Student: The ribosomal silencing factor RsfS presents a surface where exposed aromatic rings lie among charged side chains. How can an antibody cover the greasy parts while satisfying the polar groups it buries?

The target sequence is: MKGKNDLELEKEVSSIVNIIEDKKGQDIKVYDMRGRSPFFDYSILCTGSSSRNIEAIASDIKKSLTNIRNVEGLEECNWVLIDGGDIIVSVFSKDAREYYQLDAFYSGVNGNQTEEEID

The starting Fv, numbered sequentially along each chain, is: VH: EVQLVQSGAEVKKPGSSVKVSCKASGGTFSNYLYSWVRQAPGQGLEWMGVIYAYRGSTNYAQKFQGRVTITADESTSTAYMELSSLRSEDTAVYYCARLNLRYRYLDYWGQGTLVTVSS VL: NFMLTQPHSVSESPGKTVTISCTRSSGPINLGLVQWYQQRPGSAPTTVIYENSKRPSGVPDRFSGSIDSSSNSASLTISGLKTEDEADYYCQSFDYPLQSLVFGGGTKLTVL

Predicted starting complex, target first:
């Protein structure tokens, strides 16, 4: 089954970014993976200031997305992955984000495509 | 309990095709990726490709591009690998193995399927 | 893309400690996270280490993994060797640009 069209995807990405900003999520990075990964269209990374902040961000994203397929990592609250099918959202603690280095991985996959930082 | 059960051994002639099945149980089939890895006699592990069961999207190792086709059937919770234009050097044990988007390792392996290519 | 290089074989006596190396040919070792698989003769591989140093449930704590950025390598260390540890061991990492798994060539561990 095909994913959403480009306009619909971009609106959904913007909505998720707004939720993260409203919950004081930091260091928001949006990686456009279309044409580069067969598994999803967008990956959104952000950093929460505490376990409670990570959980709050994740909770609001879960409420906003109608197509949540899976949520992993809530017990540990150092890397919560929300699988929205076409859009994958990762809410990290600062230490976990440095450890897993997904920013470096996604930057390499994009081949130096411009990343938009949204605070 | 997660299990990956593969189809039985096959003997094939050069130039033909083989299709190996991998039935998954003990989880939500569409939440996972299914990799195919082969091992020629006395040799190491060689990754062939992967399918994301949710999207039906695939990625293949360059060596097998054009000869391998990986598919998935959610209704039977089964992944398939088909290798065409078989040669004697394709004689190997073929494994399916599972991973997901967050955990980047093969957490469960099938028992393996021996494919022997001989004239 | 990159390669992972392992020694072809290692050996050590029961009760001792062995370390198996896995060297990445290009790009930093800490990109892609390293897994280790054990394969006993005639069996499918099983995971003994994931994400550089984590153990799946049921894997004894005498198995440990580590990363060394200065040598650009990962290591699997097995302490208190038992004869049942005699197996082939493969490291594996992920190539994000190619979205593919990369396996090391494998190391045969002999427990003498």
């Amino acid at each position: 089954m095909k994913g959403k069209n480009d306009l619909e995807l971009e609106k959904e990405v913007s909505s998720i970014v707004n939720i993260i900003e409203d919950k004081k999520g930091q260091d928001i990075k949006v990686y456009d993976m279309r044409g580069r990964s067969p598994f999803f269209d967008y990956s959104i990374l952000c950093t929460g200031s505490s376990s409670r902040n990570i959980e709050a961000i994740a909770s609001d994203i879960k409420k906003s997305l109608t197509n949540i397929r899976n949520v992993e990592g809530l017990e540990e609250c150092n890397w919560v992955l929300i699988d929205g099918g076409d859009i994958i959202v990762s809410v990290f603690s600062k230490d976990a984000r440095e450890y897993y280095q997904l920013d470096a991985f996604y930057s390499g996959v994009n081949g130096n495509q411009t990343e938009e930082e949204i605070d | 309990e997660v299990q990956l059960v593969q189809s039985g051994a096959e003997v094939k002639k050069p130039g033909s095709s083989v299709k190996v099945s991998c039935k998954a149980s003990g989880g939500t089939f569409s939440n996972y990726l299914y990799s195919w890895v082969r091992q020629a006699p006395g040799q190491g592990l060689e990754w062939m490709g992967v399918i994301y069961a949710y999207r039906g999207s695939t990625n293949y190792a360059q060596k097998f591009q054009g000869r391998v086709t990986i598919t998935a059937d959610e209704s039977t919770s089964t992944a398939y690998m088909e290798l065409s234009s078989l040669r004697s050097e394709d004689t190997a044990v073929y494994y399916c193995a599972r991973l997901n988007l967050r955990y980047r390792y093969l957490d469960y392996w099938g028992q393996g399927t021996l494919v022997t290519v001989s004239s | 893309n990159f390669m992972l290089t392992q020694p072809h074989s290692v050996s050590e006596s029961p009760g001792k400690t062995v370390t198996i190396s896995c060297t990445r040919s290009s790009g930093p070792i800490n990109l892609g996270l390293v897994q280790w698989y054990q394969q006993r003769p005639g069996s499918a591989p099983t995971t003994v280490i994931y994400e550089n140093s984590k153990r799946p449930s049921g894997v004894p704590d005498r198995f440990s993994g580590s990363i060394d950025s200065s040598s650009n390598s990962a290591s699997l260390t097995i302490s208190g060797l038992k004869t049942e540890d005699e197996a082939d061991y493969y490291c594996q990492s992920f190539d994000y640009p190619l979205q593919s798994l990369v396996f090391g060539g494998g190391t045969k561990l002999t427990v003498l």

Tutor: We can compare each variant with the template, the best design so far. All structures and binding outcomes here are computed, not measured.

Student: In CDR-H2, heavy R55 forms salt bridges with target D41 and D86 and lies against F39 and F40, while heavy S57 hydrogen-bonds to the target's P38 backbone. Light Y96 touches target F105 and V109. What is the verdict on heavy R55Y and S57F with light Y96F?

Tutor: Highly detrimental, by prediction. No reliable binding pose emerges. Tyrosine cannot replace arginine's charge, a plausible cause, though the other changes may contribute.

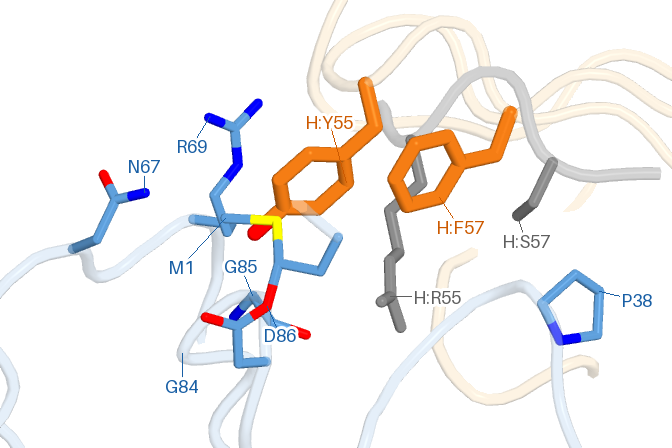
Heavy R55Y and S57F, with old side chains gray, new ones orange, and target residues including P38, R69 and D86 blue. Each close-up shows one of several predicted models, with close polar atoms joined by dashes; the text goes by what most predictions agree on, which may be fewer bonds.

Student: Light L31 rests against target Q101 and F105. Does light L31M, with heavy R55I and light Y96F, make a weaker or stronger partner?

Tutor: Much weaker, the model suggests, and its placement is uncertain. Isoleucine is greasy enough for the target's phenylalanines but presumably leaves the aspartates without a partner.

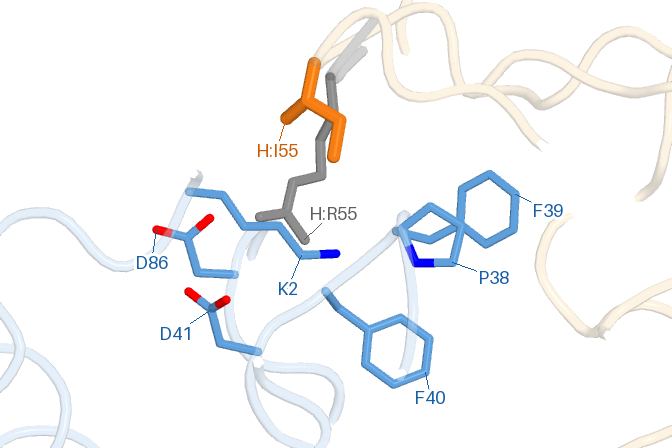
Heavy R55I beside target F39, F40, D41 and D86.

Student: Light G32 only grazes target F105. Heavy R55D with light L31F and G32Y: keep or toss?

Tutor: Toss; predicted binding worsens sharply. There is no dependable pose to inspect, but an aspartate facing target D41 and D86 would probably be repelled.

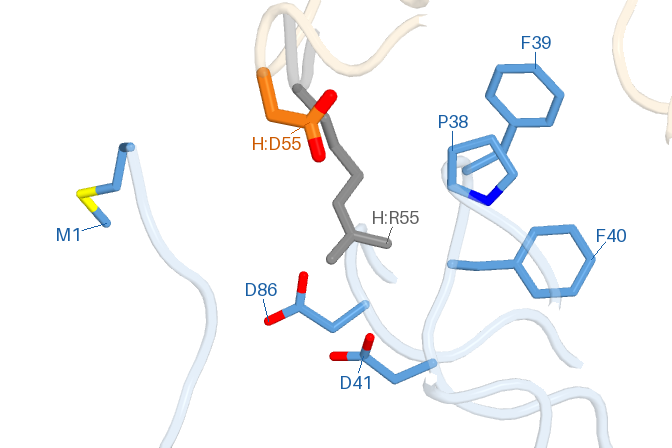
Heavy R55D laid onto the template's pose, near target F39, D41 and D86.

Student: Heavy G56 has no consistent target contact, and heavy R104 just brushes target L102. Your verdict on heavy G56D and R104N?

Tutor: Highly beneficial in the predictions, so both enter the template. Neither new residue touches the target steadily. Elsewhere, heavy N31 gains a hydrogen bond to the target's R69 backbone and heavy Y54 one to target N67, while heavy S30 and light E51 lose bonds made through their backbones. The benefit may be indirect; contacts at the changed positions don't explain it.

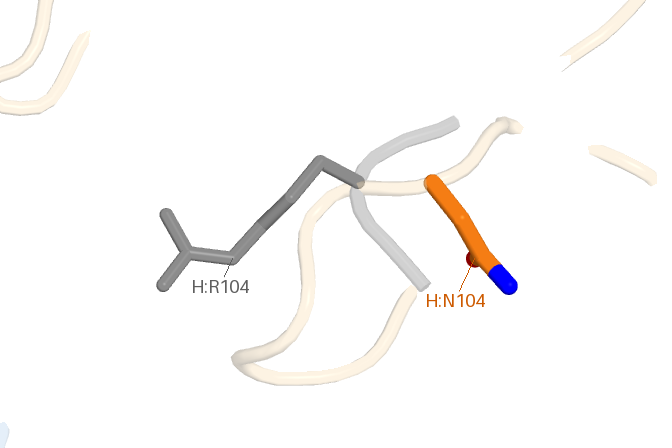
Heavy R104N, with the old binder laid onto the new pose and no target residue near enough to draw.

Student: In CDR-H3, heavy R102 lies against target E72, W79 and L81 and bonds to the W79 backbone. Light L31 now only skims target Q101. Is heavy R102K with light L31M weaker or stronger?

Tutor: Stronger, it appears from the model, and this becomes the template. Lysine keeps arginine's contacts, and methionine reaches target F105. Heavy Y103 also meets target W79, though heavy L101 leaves F40. Flexible methionine may fit the aromatic ring better, but either change could be responsible.

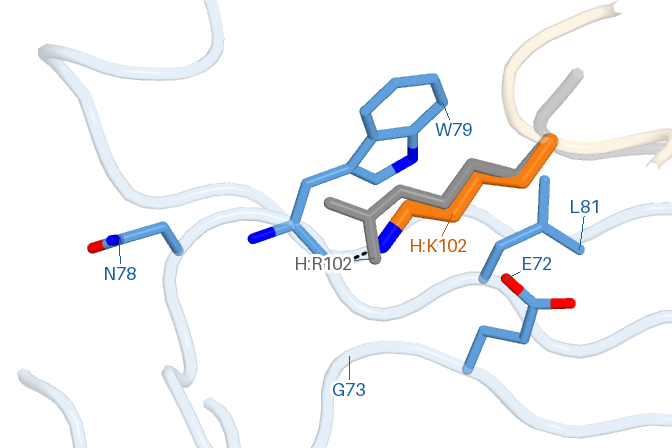
Heavy R102K beside target E72, W79 and L81.

Student: Heavy Y52 touches target F39 and hydrogen-bonds to D83. Would you keep or toss heavy Y52L with light M31T?

Tutor: Toss; computed binding is far worse. Leucine contacts target F39 and R69, and threonine still meets F105. However, the D83 bond disappears, as do hydrogen bonds from heavy S30 and N31 to target R69. The tyrosine may organize this polar cluster.

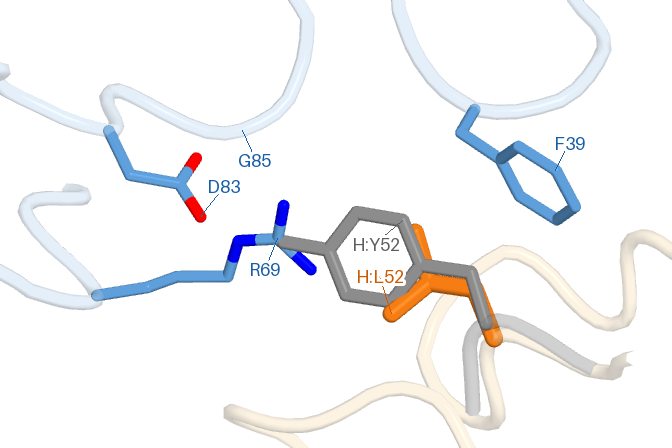
Heavy Y52L among target F39, R69, D83 and G85.

Student: Heavy N59 sits against target P38. What is the verdict on heavy N59Q and R55G with light G32D?

Tutor: Strongly detrimental, as modelled, with no trustworthy pose. Glycine offers neither arginine's charge nor its packing surface, which could account for the decline.

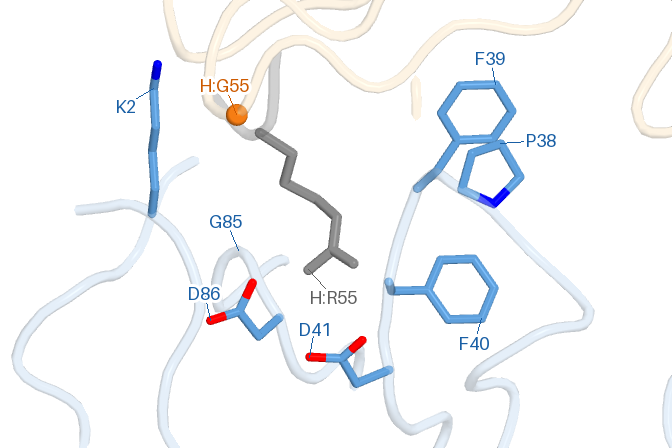
Heavy R55G laid onto the template's pose, near target F39, F40, D41 and D86.

Student: Heavy Y54 contacts target M1, N67, R69 and G85. Is heavy Y54N with R55I a weaker or stronger partner?

Tutor: Far weaker, by prediction. The antibody sits differently, with heavy N54 making no lasting contact and heavy I55 just reaching target K2. Losing both large side chains probably unmoors CDR-H2.

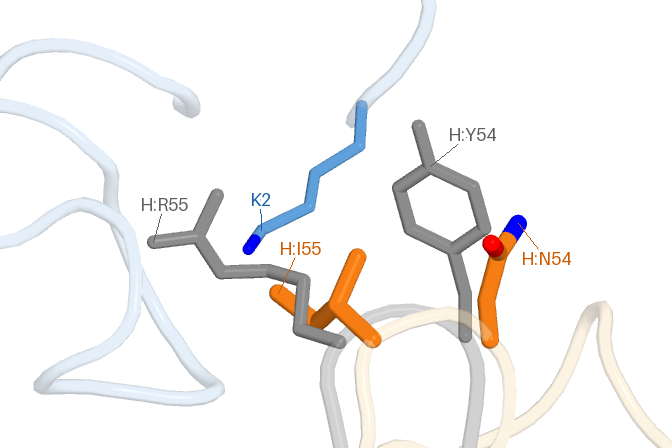
Heavy R55I and Y54N near target K2, with the old binder laid onto the new pose.

Student: Heavy K102 lies against target E72, W79 and L81, and light Y96 against F105. Heavy K102R with light Y96F: keep or toss?

Tutor: Toss; expected binding worsens. Both replacements retain those contacts, so the cause is unclear. Elsewhere, heavy Y54 loses target M1, while heavy Y32 gains N70 and light L33 gains W79. The result fits a preference for lysine, but the missing tyrosine hydroxyl could matter too.

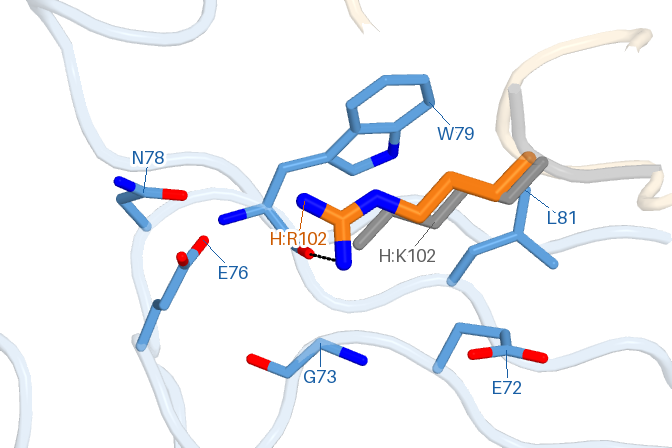
Heavy K102R beside target E72, W79 and L81.

Student: Heavy L33 touches target F39, light M31 touches F105, and light L33 touches Y100. Your verdict on heavy L33Y with light M31Q and L33Y?

Tutor: Very detrimental in the model. Heavy Y33 keeps target F39, and light Y33 spreads over W79, Y100 and F105, bonding to the Y100 backbone. Yet light Q31 scarcely reaches F105, and light-chain hydrogen bonds to target Y99 and S37 vanish. The larger rings may displace their neighbours, or glutamine may be too polar here.

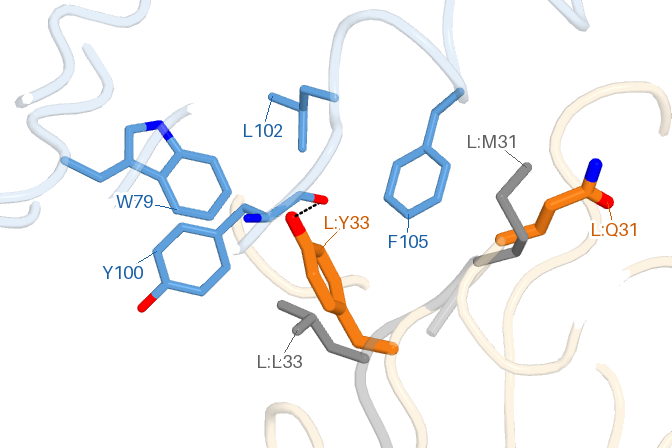
Light L33Y and M31Q near target W79, Y100, L102 and F105.

Student: Heavy Y52 bonds to target D83, while light G32 and Y96 border F105. Is heavy Y52F with light G32L and Y96L weaker or stronger?

Tutor: Much weaker, the prediction indicates, and no convincing pose forms. Phenylalanine, like leucine earlier, lacks the hydroxyl for target D83, although the light-chain changes could also spoil the fit.

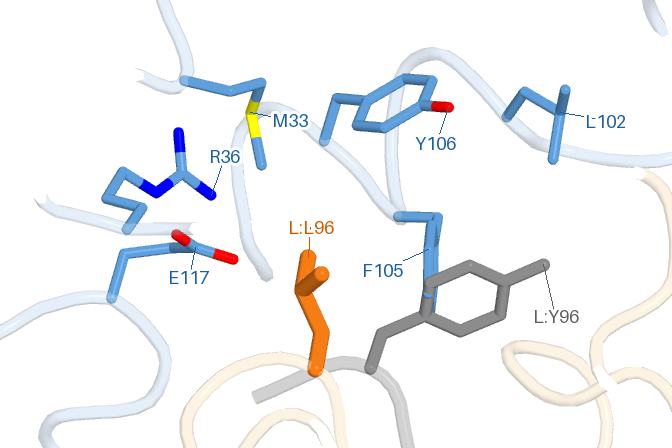
Light Y96L near target R36, L102, F105 and Y106.

Student: Heavy N31 nestles against target R69 and hydrogen-bonds to it, and light L33 meets Y100. Keep or toss heavy N31G with light L33K?

Tutor: Toss; modelled binding falls steeply. Glycine hardly contacts target R69, while lysine lies against Y99 and Y100. Lost hydrogen bonds and a charge placed among aromatic rings are both plausible costs.

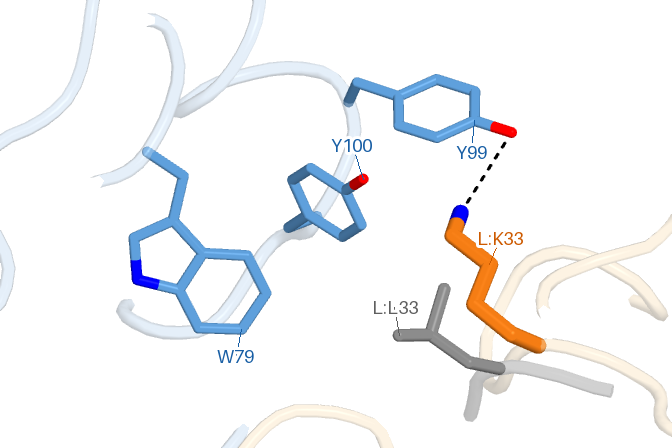
Light L33K beside target W79, Y99 and Y100.

Student: Heavy N59 touches target P38, light G32 grazes F105, and light E51 hydrogen-bonds to Y100. What is the verdict on heavy N59D with light G32P and E51D?

Tutor: Beneficial, by prediction, and all three join the template. Heavy D59 contacts target F39, light P32 settles against F105, and light D51 preserves the Y100 bond. Heavy R55 regains a bond to the target's F39 backbone and heavy Y103 reaches Y100, though light Q99 loses S37. Proline may add nonpolar surface while stiffening CDR-L1, but its share cannot be separated.

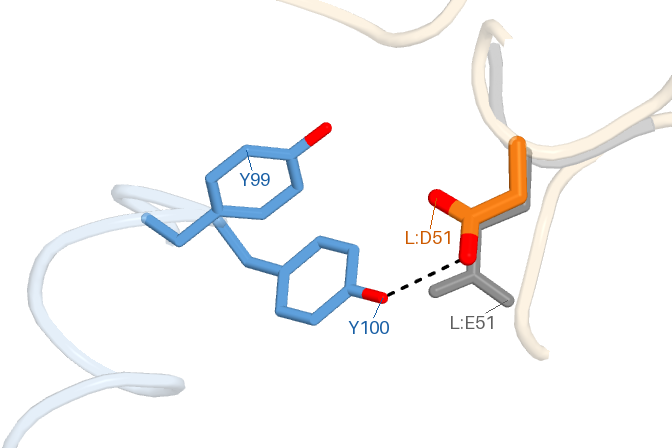
Light E51D beside target Y99 and Y100.

Student: With heavy R55 on the target's aspartates, heavy D59 on F39 and light D51 on Y100, is heavy R55V and D59Y plus light D51M weaker or stronger?

Tutor: Far weaker, as computed. In an altered pose, valine only brushes target R36, G108 and N110, tyrosine finds no steady partner, and methionine lands on N70. Removing polar anchors from both chains probably undoes the original orientation.

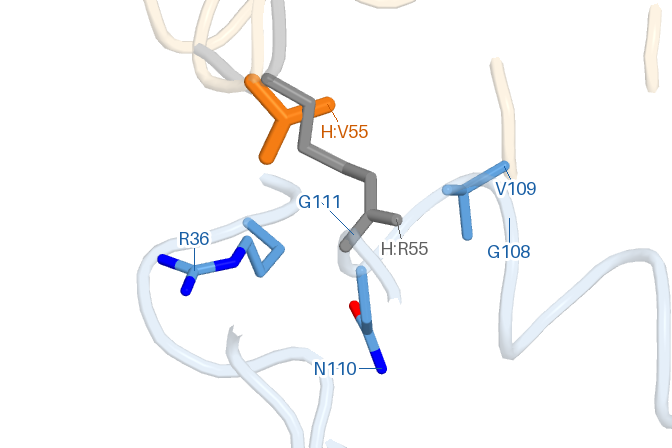
Heavy R55V near target R36, G108 and N110, with the old binder laid onto the new pose.

Student: Which design comes out best overall?

Tutor: The one carrying heavy G56D, N59D, R102K and R104N with light L31M, G32P and E51D. Its predicted binding is far better than the starting design's. Its interface is confidently modelled, and heavy D56 now forms a salt bridge with target K2.

Its sequence is: VH: EVQLVQSGAEVKKPGSSVKVSCKASGGTFSNYLYSWVRQAPGQGLEWMGVIYAYRDSTDYAQKFQGRVTITADESTSTAYMELSSLRSEDTAVYYCARLNLKYNYLDYWGQGTLVTVSS VL: NFMLTQPHSVSESPGKTVTISCTRSSGPINMPLVQWYQQRPGSAPTTVIYDNSKRPSGVPDRFSGSIDSSSNSASLTISGLKTEDEADYYCQSFDYPLQSLVFGGGTKLTVL

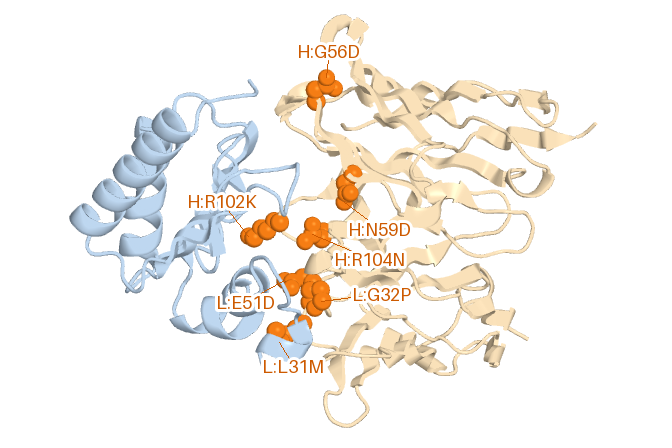
The whole final complex, with the target pale blue, the binder pale orange, and side chains that differ from the start as orange spheres.

Student: So what does this target want from a binder?

Tutor: The predictions favor arginine at heavy 55, pairing with target D41 and D86 while covering F39 and F40. Nearby, they favor side chains that both pack and hydrogen-bond: heavy Y52 for target D83, heavy Y54 for N67, and heavy N31 for R69. Heavy K102 offers a long, positive side chain to target E72 and W79. Light M31, P32 and Y96 supply nonpolar surface around target F105, while light L33 and D51 give Y100 packing and a hydrogen bond.

Because changes come in groups, each preference is an inference. Still, the predictions disfavor every variant that removes the positive charge at heavy 55 or the hydroxyl at heavy 52, puts a polar residue at light 31, or adds bulk or charge at light 33.